A glutamate on a strand of chloroplastic translation initiation factor IF-1 marked the centre of this site, with a hydrophobic patch, a histidine and an arginine nearby. The binder was an antibody Fv. Every structure and binding effect described here was computed rather than measured.

Target sequence: MKMEKRQNMIELEGLVIEAHPAGFFRVLLDNKKTVLAYISGNIRQNSIRILVGDRVKIELHVCDLTKGRIIHRFRKS

Starting design: VH: QVQLQESGPGLVKPSQTLSLTCSFSGFSLSNSKNSVGWIRQPSGKGLEWLAHIYWKDIKVYNPSLKSRLTISKDTSKNQVSLKITSVTAADTAVYFCARQLNTYSILDSWGQGTLVTVSS VL: DIQMTQSTSSLSASVGDRVTITCRASQSIGIFLNWYQQKPGKAVKLLIYWTSNLQSGVPSRFSGSGSGTDYTLTISSLQQEDFATYFCQQTQDFPRTFGQGTKLEIK

This is the structural model for those sequences.
Amino acid sequence: MKMEKRQNMIELEGLVIEAHPAGFFRVLLDNKKTVLAYISGNIRQNSIRILVGDRVKIELHVCDLTKGRIIHRFRKS
Amino acid sequence: QVQLQESGPGLVKPSQTLSLTCSFSGFSLSNSKNSVGWIRQPSGKGLEWLAHIYWKDIKVYNPSLKSRLTISKDTSKNQVSLKITSVTAADTAVYFCARQLNTYSILDSWGQGTLVTVSS
Amino acid sequence: DIQMTQSTSSLSASVGDRVTITCRASQSIGIFLNWYQQKPGKAVKLLIYWTSNLQSGVPSRFSGSGSGTDYTLTISSLQQEDFATYFCQQTQDFPRTFGQGTKLEIK
């Protein structure tokens, strides 16, 4: 799992298991914790579509690991 | 179209393991559209979510009960099972299974429920 | 855990009445609130999802509203088939949690 360091931020990877309207998603992280995540402005600006079943990269604040921001969608192999 | 039916033992003695089966039709756990959850309701009381299982055998448990719960599925038989170990009278309830549409995160179809009584 | 509270456990009303059932969350849950109807001996029915969206096949007399921590289910003109117990449910976090229920009794 690749982590990009910002002050008090970490990056984790996971699987989208549920979708909600307005760009919210439930993501099962590879550490087996779930988070509620929203799509980043970059994802939205590039018209990247997030679907249940996609693998994604999530940016989280270390003080609240239950919520995150989807910053990347991985291609399926 | 979508139908779920719970089956269970009816009566269980304290300290034993409660085993429940959800048999369903009209959908499959072979794709990412569907998942199944278990919810229970003690007599005259509210609903308590117990556990959930997704298409990739991903499992989520109510943390207050996690040490006693095991959820599993048999995708080819369209069945989901729940086991609760070390039961007490507090586990007496009607037990429901329900289909979740993952794209909407809604429990849109429920079984009629099965009563399980824990009594010596 | 997010606690869901339905402060009224039982309501009595007559056919034709407008009925409002309330639900409060212990923290903000945004749009992540569903309403369910339960009748004895029958499967639980989803009525409203994401606070205000009417599930297919549910009569238009049902509606939902709210934001933050306070939510309502409204039945604009009560019918005999509407006597039931109504539950709210939050879907923001695990564990999923339900209100204690409001039993609607028809006079």

Binder residues carry the prefix H: (heavy chain) or L: (light chain), and unprefixed residues belong to the target. Numbering runs sequentially along each chain, not by an antibody scheme.

Round 1 put isoleucine in place of H:Ser32, phenylalanine in place of H:Trp55 and methionine in place of L:Phe32. The serine had touched Val52; the tryptophan Ile17, Val52 and Gly53; and L:Phe32 His20, Phe24 and Leu36. The complex was predicted to be tighter, and this variant became the current lead. H:Phe55 covered the same patch, H:Ile32 only grazed it, and L:Met32 lay against His20 and Pro21. Arg26 traded a hydrogen bond with the L:Thr91 backbone for a salt bridge with L:Asp93, which may have helped.

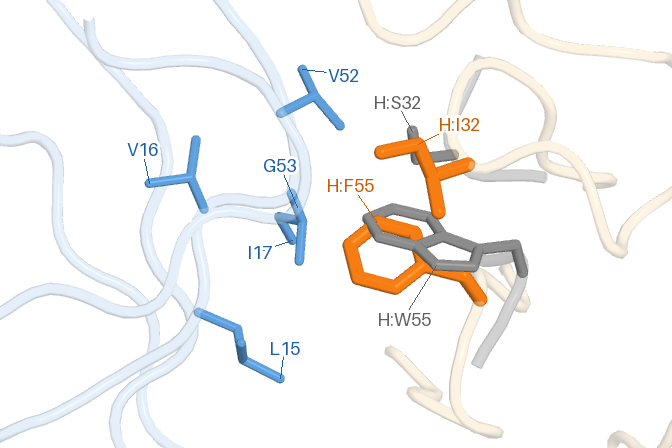
Phenylalanine in place of H:Trp55 and isoleucine in place of H:Ser32 near Ile17, Val52 and Gly53, with old side chains gray, new ones orange and target residues blue. Dashes in these pictures mark polar contacts in a single prediction; a bond that most other predictions lack is treated as absent in the text.

Round 2 put leucine in place of H:Ile32, asparagine in place of H:Tyr54, aspartate in place of H:Ser105 and glycine in place of L:Ile31. The tyrosine and serine had hydrogen-bonded to Glu18, H:Ile32 had brushed Val52, and L:Ile31 had touched Pro21. This binder was predicted to underperform the current lead badly. It could not be placed reliably, but aspartate beside Glu18 would plausibly be repelled.

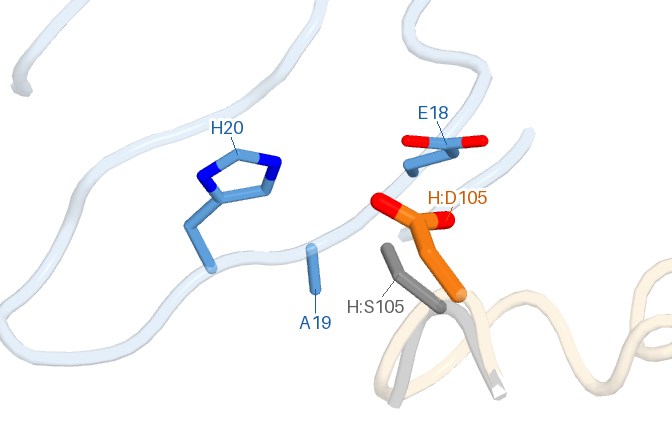
Aspartate in place of H:Ser105, laid onto the earlier design's pose near Glu18, Ala19 and His20.

Round 3 tried phenylalanine in place of H:Ile58, proline in place of H:Thr103 and tyrosine in place of L:Arg96. The isoleucine had nestled against Leu15, Ile17 and Leu28, the threonine had skimmed Ala19 and Val52, and the arginine had formed a salt bridge with Glu18. These substitutions sharply lowered predicted affinity. With no dependable pose, crowding at H:58 and the lost charge pair were only candidate explanations.

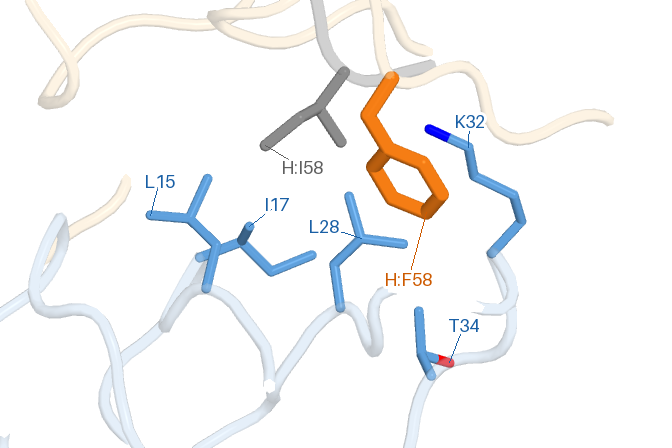
Phenylalanine in place of H:Ile58 near Leu15, Ile17 and Leu28.

Round 4 used isoleucine in place of H:Tyr54, asparagine in place of H:Gln100, methionine in place of L:Ile31 and glutamate in place of L:Arg96. L:Ile31 had touched Pro21, and the others had bonded to Glu18. The modelled complex was far looser. H:Ile54 touched only Ile17, H:Asn100 and L:Met31 made no lasting contact, and L:Glu96 sat near Glu18. That carboxylate had exchanged its partners for a like charge, probably at considerable cost.

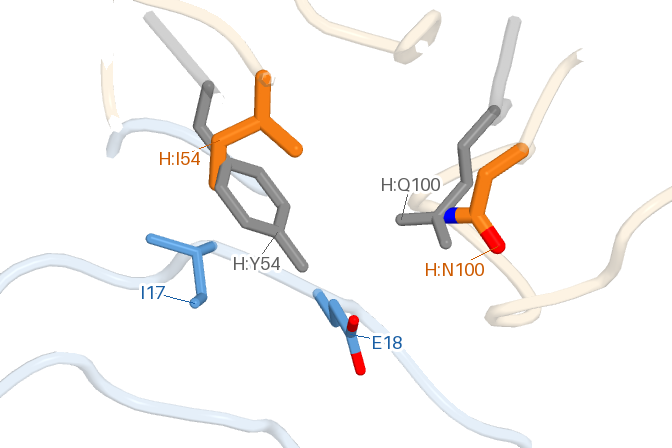
Isoleucine in place of H:Tyr54 and asparagine in place of H:Gln100 near Ile17 and Glu18.

Round 5 paired isoleucine in place of H:Tyr54 with leucine in place of H:Phe55. Both CDR-H2 rings had rested on Ile17, the first also reaching Glu18 and the second Val52 and Gly53. The variant underperformed the current lead in predicted binding. The smaller side chains lost Glu18 and Val52, and the hydrogen bonds from H:Gln100 to Glu18 and H:Asn102 to Ala19 disappeared. The rings may therefore have helped seat CDR-H3 as well.

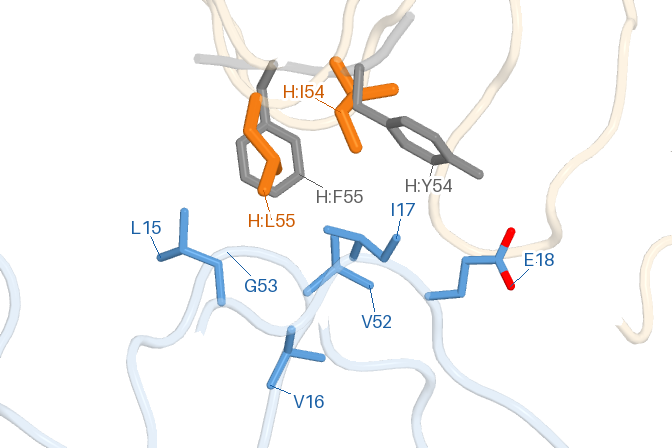
Leucine in place of H:Phe55 and isoleucine in place of H:Tyr54 near Ile17, Glu18 and Val52.

Round 6 put leucine in place of H:Phe55, alanine in place of H:Gln100, asparagine in place of L:Gln92 and threonine in place of L:Phe94. The heavy-chain pair had met the Ile17 patch and Glu18, the L:Gln92 backbone had bonded to Arg26, and L:Phe94 had covered Arg26 and Thr34. Predicted affinity fell steeply. The pose was uncertain, though shrinking all these side chains plausibly sacrificed both packing and hydrogen bonding.

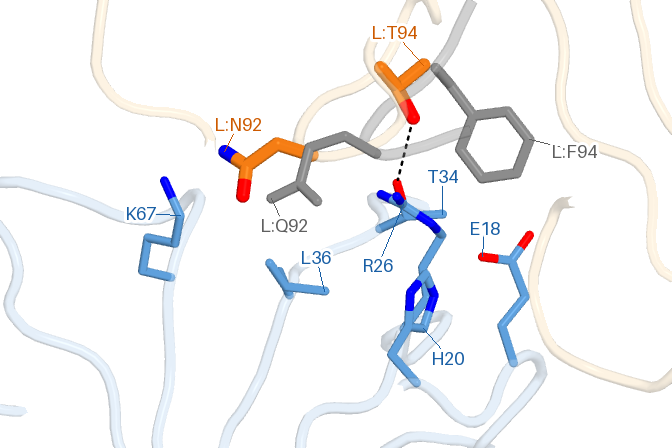
Threonine in place of L:Phe94 and asparagine in place of L:Gln92 near Arg26, Thr34 and Leu36.

Round 7 tried phenylalanine in place of H:Tyr54, isoleucine in place of H:Lys56, leucine in place of L:Trp50 and histidine in place of L:Gln92. The old residues had, respectively, bonded to Glu18, grazed Leu15, covered Pro21 and bonded to Arg26. The complex was predicted to be looser. H:Phe54 kept its packing but lacked the hydroxyl for Glu18, H:Ile56 made no stable contact, and L:Leu50 scarcely reached Pro21. L:His92 retained the backbone bond, although the L:Asp93 salt bridge went. Any of these losses could have contributed.

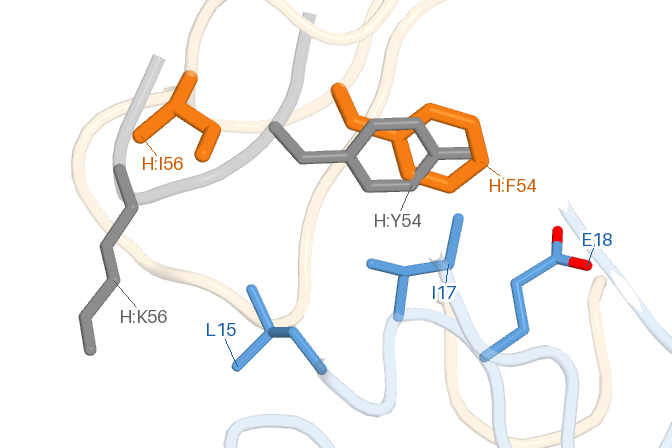
Phenylalanine in place of H:Tyr54 and isoleucine in place of H:Lys56 near Leu15, Ile17 and Glu18.

Round 8 used serine in place of H:Ile32, tryptophan in place of H:Phe55, leucine in place of L:Gln92 and glutamate in place of L:Arg96. The first two sites had faced Val52 and Gly53, and the others Arg26 and Glu18, respectively. This binder was expected to underperform the current lead. H:Trp55 and L:Leu92 preserved the earlier contacts. L:Glu96 paired with Arg26 while L:Asp93 lost that pairing, and it also lay near Glu18, making repulsion a likely cause.

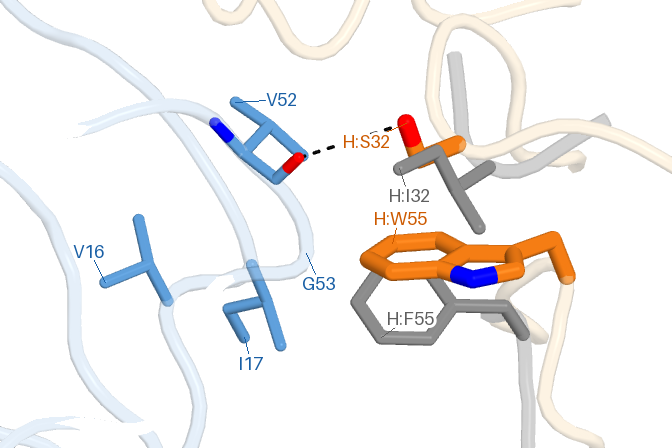
Tryptophan in place of H:Phe55 and serine in place of H:Ile32 near Ile17, Val52 and Gly53.

Round 9 put tyrosine in place of H:Phe55, proline in place of H:Thr103 and tyrosine in place of L:Arg96, whose partners had included Ile17, Ala19 and Glu18, respectively. The substitutions lowered computed affinity. H:Tyr55 bonded to the backbone of Val52 and Gly53 but left Ile17, H:Pro103 met Pro21, and H:Asn102 lost its backbone bond to Ala19. L:Tyr96 hydrogen-bonded to Glu18, perhaps a poor exchange for a salt bridge.

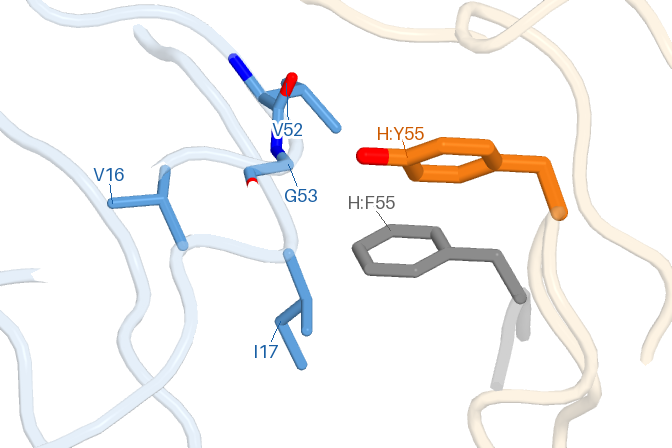
Tyrosine in place of H:Phe55 near Ile17, Val52 and Gly53.

Round 10 tried valine in place of H:Phe55, asparagine in place of H:Ser105 and serine in place of L:Gln92, which had engaged the Ile17 patch, Glu18 and Arg26, respectively. The predicted complex was much looser. H:Asn105 hydrogen-bonded to Ala19 and His20 but merely packed against Glu18, and L:Ser92 kept the backbone bond. H:Val55 lost steady contact, suggesting that valine was too short for the patch.

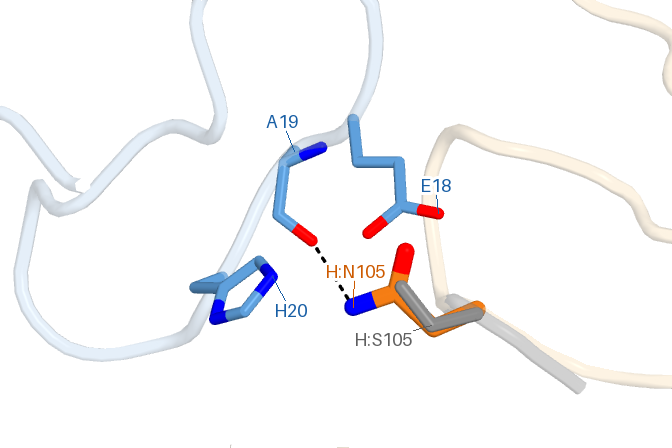
Asparagine in place of H:Ser105 near Glu18, Ala19 and His20.

Round 11 paired tyrosine in place of H:Ile58 with phenylalanine in place of H:Thr103. The isoleucine had touched Leu15, Ile17 and Leu28, and the threonine had grazed Ala19 and Val52. The variant fell far short of the current lead in predicted binding. H:Tyr58 kept Ile17 and Leu28, H:Phe55 picked up Leu15, and H:Phe103 pressed against Ala19. These contacts did not explain so large a drop.

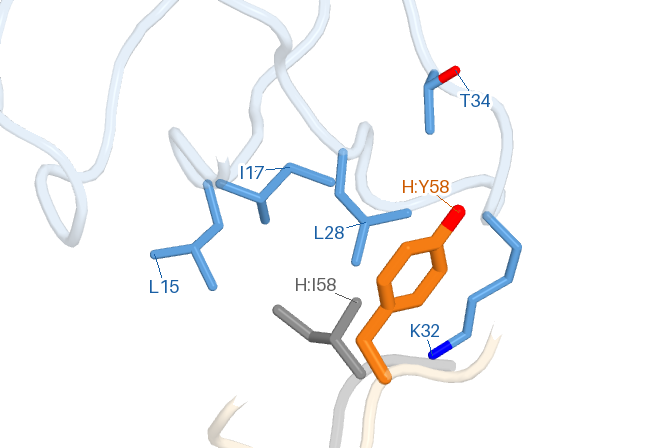
Tyrosine in place of H:Ile58 near Leu15, Ile17 and Leu28.

Round 12 used phenylalanine in place of H:Tyr54, tyrosine in place of H:Phe55 and serine in place of L:Phe94. The heavy-chain rings had covered Glu18 and the Ile17 patch, and the light-chain ring Arg26 and Thr34. The substitutions greatly lowered predicted affinity, and no trustworthy pose emerged. Each heavy-chain change had appeared in a milder loss, so either their combination or removal of the ring over Arg26 may have mattered.

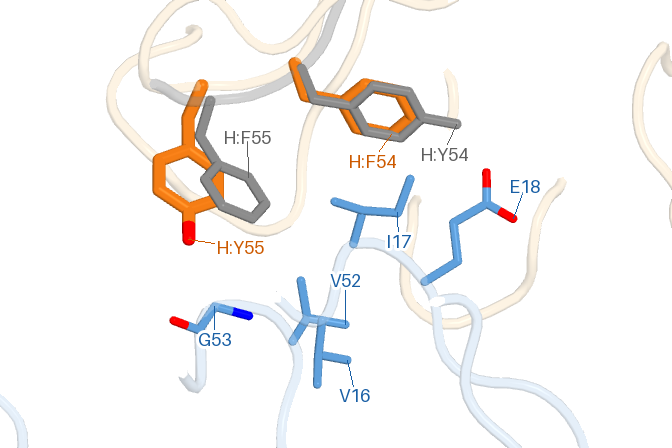
Tyrosine in place of H:Phe55 and phenylalanine in place of H:Tyr54, laid onto the earlier design's pose near Ile17, Glu18 and Val52.

Round 13 put leucine in place of both H:Ser105, which had bonded to Glu18, and L:Phe94, which had covered Arg26 and Thr34. The complex was computed to be far looser. H:Leu105 lay against Glu18 and His20, L:Leu94 kept only Arg26, and the hydrogen bonds from H:Gln100 and H:Asn102 vanished. Covering a carboxylate with hydrocarbon takes away water without replacing its bonds, which probably contributed.

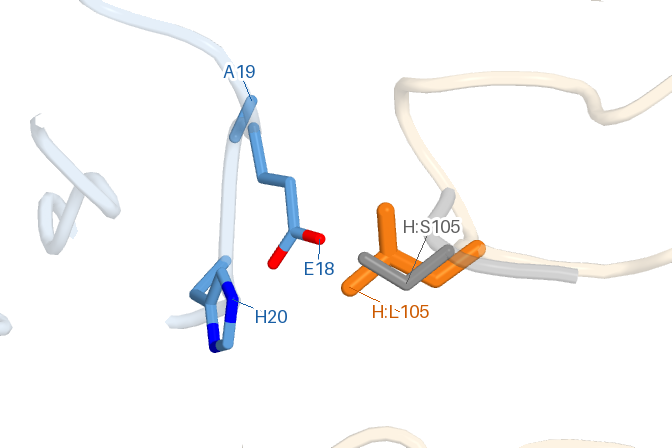
Leucine in place of H:Ser105 near Glu18, Ala19 and His20.

Round 14 tried arginine in place of H:Tyr54 and glutamate in place of L:Arg96, both former partners of Glu18. This binder was predicted to underperform the current lead by a wide margin. Its placement was unresolved, but a positive charge at H:54 apparently could not compensate for reversing the one at L:96.

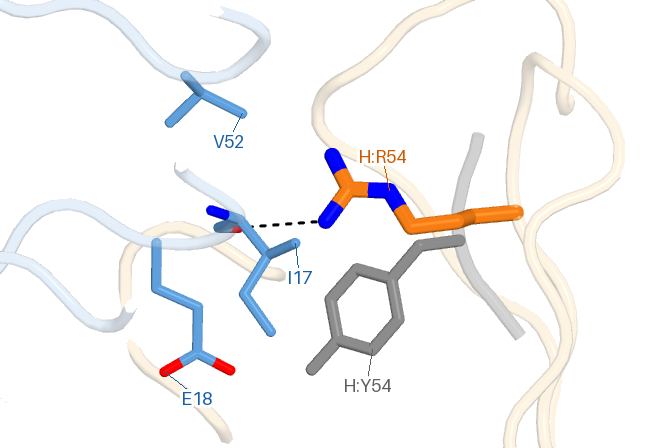
Arginine in place of H:Tyr54 near Ile17, Glu18 and Val52.

Round 15 paired tyrosine in place of H:Phe55, which had covered Ile17, Val52 and Gly53, with serine in place of H:Thr103, which had skimmed Ala19 and Val52. Introducing them lowered predicted affinity. H:Ser103 kept the same light touch, whereas H:Tyr55 held no steady contact, suggesting that its hydroxyl suited the hydrophobic patch poorly.

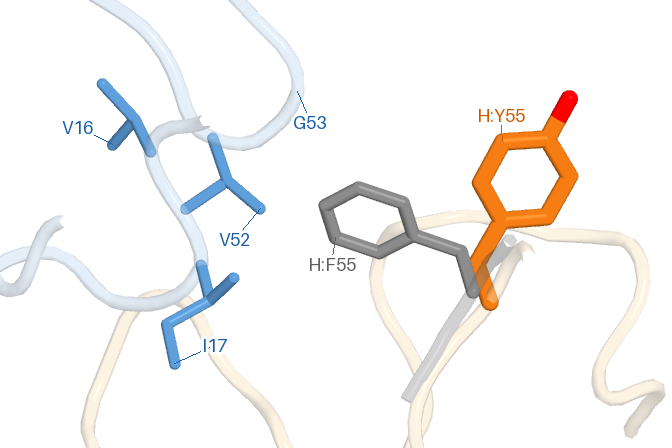
Tyrosine in place of H:Phe55 beside Val16, Ile17, Val52 and Gly53.

Round 16 used asparagine in place of L:Ile31 and valine in place of L:Met32. Both CDR-L1 residues had touched Pro21, and the methionine also His20. The complex was predicted to be tighter, and the variant became the current lead. L:Asn31 made no lasting contact and L:Val32 kept Pro21, while L:Trp50 gained His20, H:Phe55 gained Leu15 and L:Phe94 lost Thr34. The binder may have settled more comfortably, though the contacts gave no clear explanation.

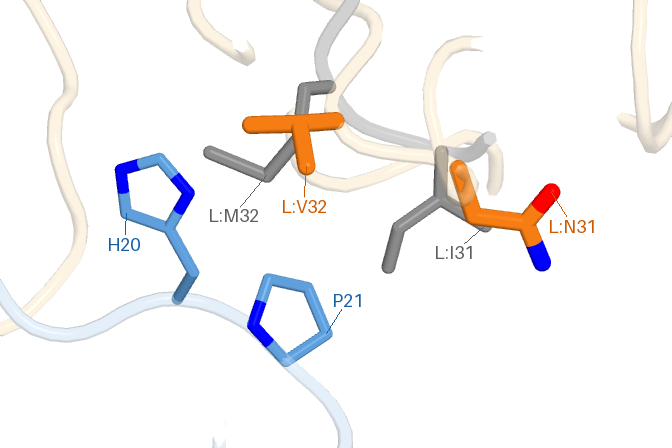
Valine in place of L:Met32 and asparagine in place of L:Ile31 near His20 and Pro21.

Round 17 put serine in place of H:Ile32, tryptophan in place of H:Phe55, methionine in place of L:Val32 and leucine in place of L:Gln92. The old residues had, respectively, grazed Val52 and Gly53, covered the Ile17 patch, touched Pro21 and bonded to Arg26. This binder was predicted to outperform the current lead and replaced it. L:Met32 spread across His20, Pro21, Phe24 and Leu36, while the other positions kept their contacts. That broader packing was a plausible, though not isolated, source of the gain. The round 8 variant differed from this one only in having L:Ile31 and L:Glu96, which strengthened the case against glutamate there.

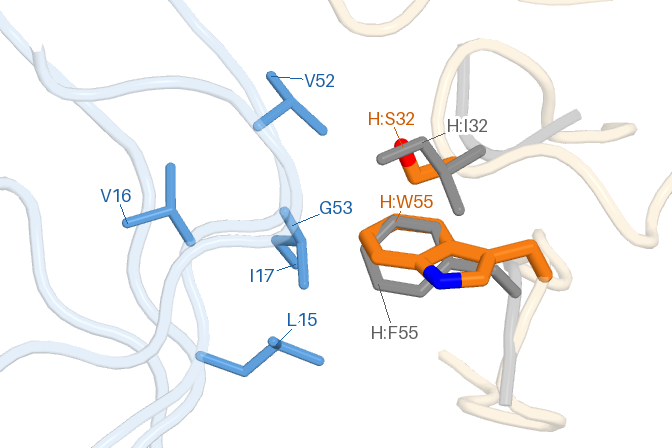
Tryptophan in place of H:Phe55 and serine in place of H:Ile32 near Leu15, Ile17, Val52 and Gly53.

The round 17 design was the best overall, with a confidently modelled interface and far better predicted binding than the start. Its heavy chain had returned to the starting sequence, leaving asparagine in place of L:Ile31, methionine in place of L:Phe32 and leucine in place of L:Gln92.

Final design: VH: QVQLQESGPGLVKPSQTLSLTCSFSGFSLSNSKNSVGWIRQPSGKGLEWLAHIYWKDIKVYNPSLKSRLTISKDTSKNQVSLKITSVTAADTAVYFCARQLNTYSILDSWGQGTLVTVSS VL: DIQMTQSTSSLSASVGDRVTITCRASQSIGNMLNWYQQKPGKAVKLLIYWTSNLQSGVPSRFSGSGSGTDYTLTISSLQQEDFATYFCQQTLDFPRTFGQGTKLEIK

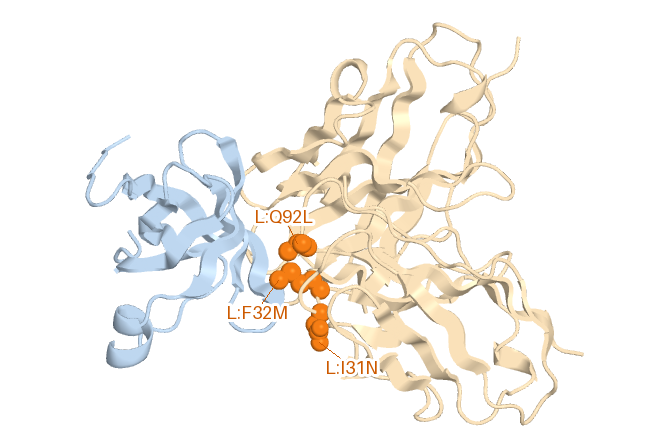
The whole final complex, with the target pale blue, the binder pale orange and side chains that differ from the start as orange spheres.

The predictions favored a binder that surrounded Glu18 with complementary groups: a positive arginine at L:96, hydrogen-bond donors in H:Tyr54 and H:Gln100, and a small polar serine nearby at H:105, with the H:Asn102 backbone bonded to Ala19. Over Leu15, Ile17, Leu28 and Val52, they favored tryptophan or phenylalanine at H:55 and isoleucine at H:58. His20 and Pro21 were best served by L:Trp50 and a flexible hydrophobic residue at L:32, with no contact needed from L:31. Arg26 suited the ring of L:Phe94 and the charge of L:Asp93, while the backbone bond from L:92 survived several side chains.

Because substitutions always came in groups, the warnings remained inferences. The predictions disfavored acidic or purely hydrophobic replacements for the partners of Glu18, aliphatic residues or tyrosine at H:55, aromatic rings at H:58, and smaller side chains at L:94.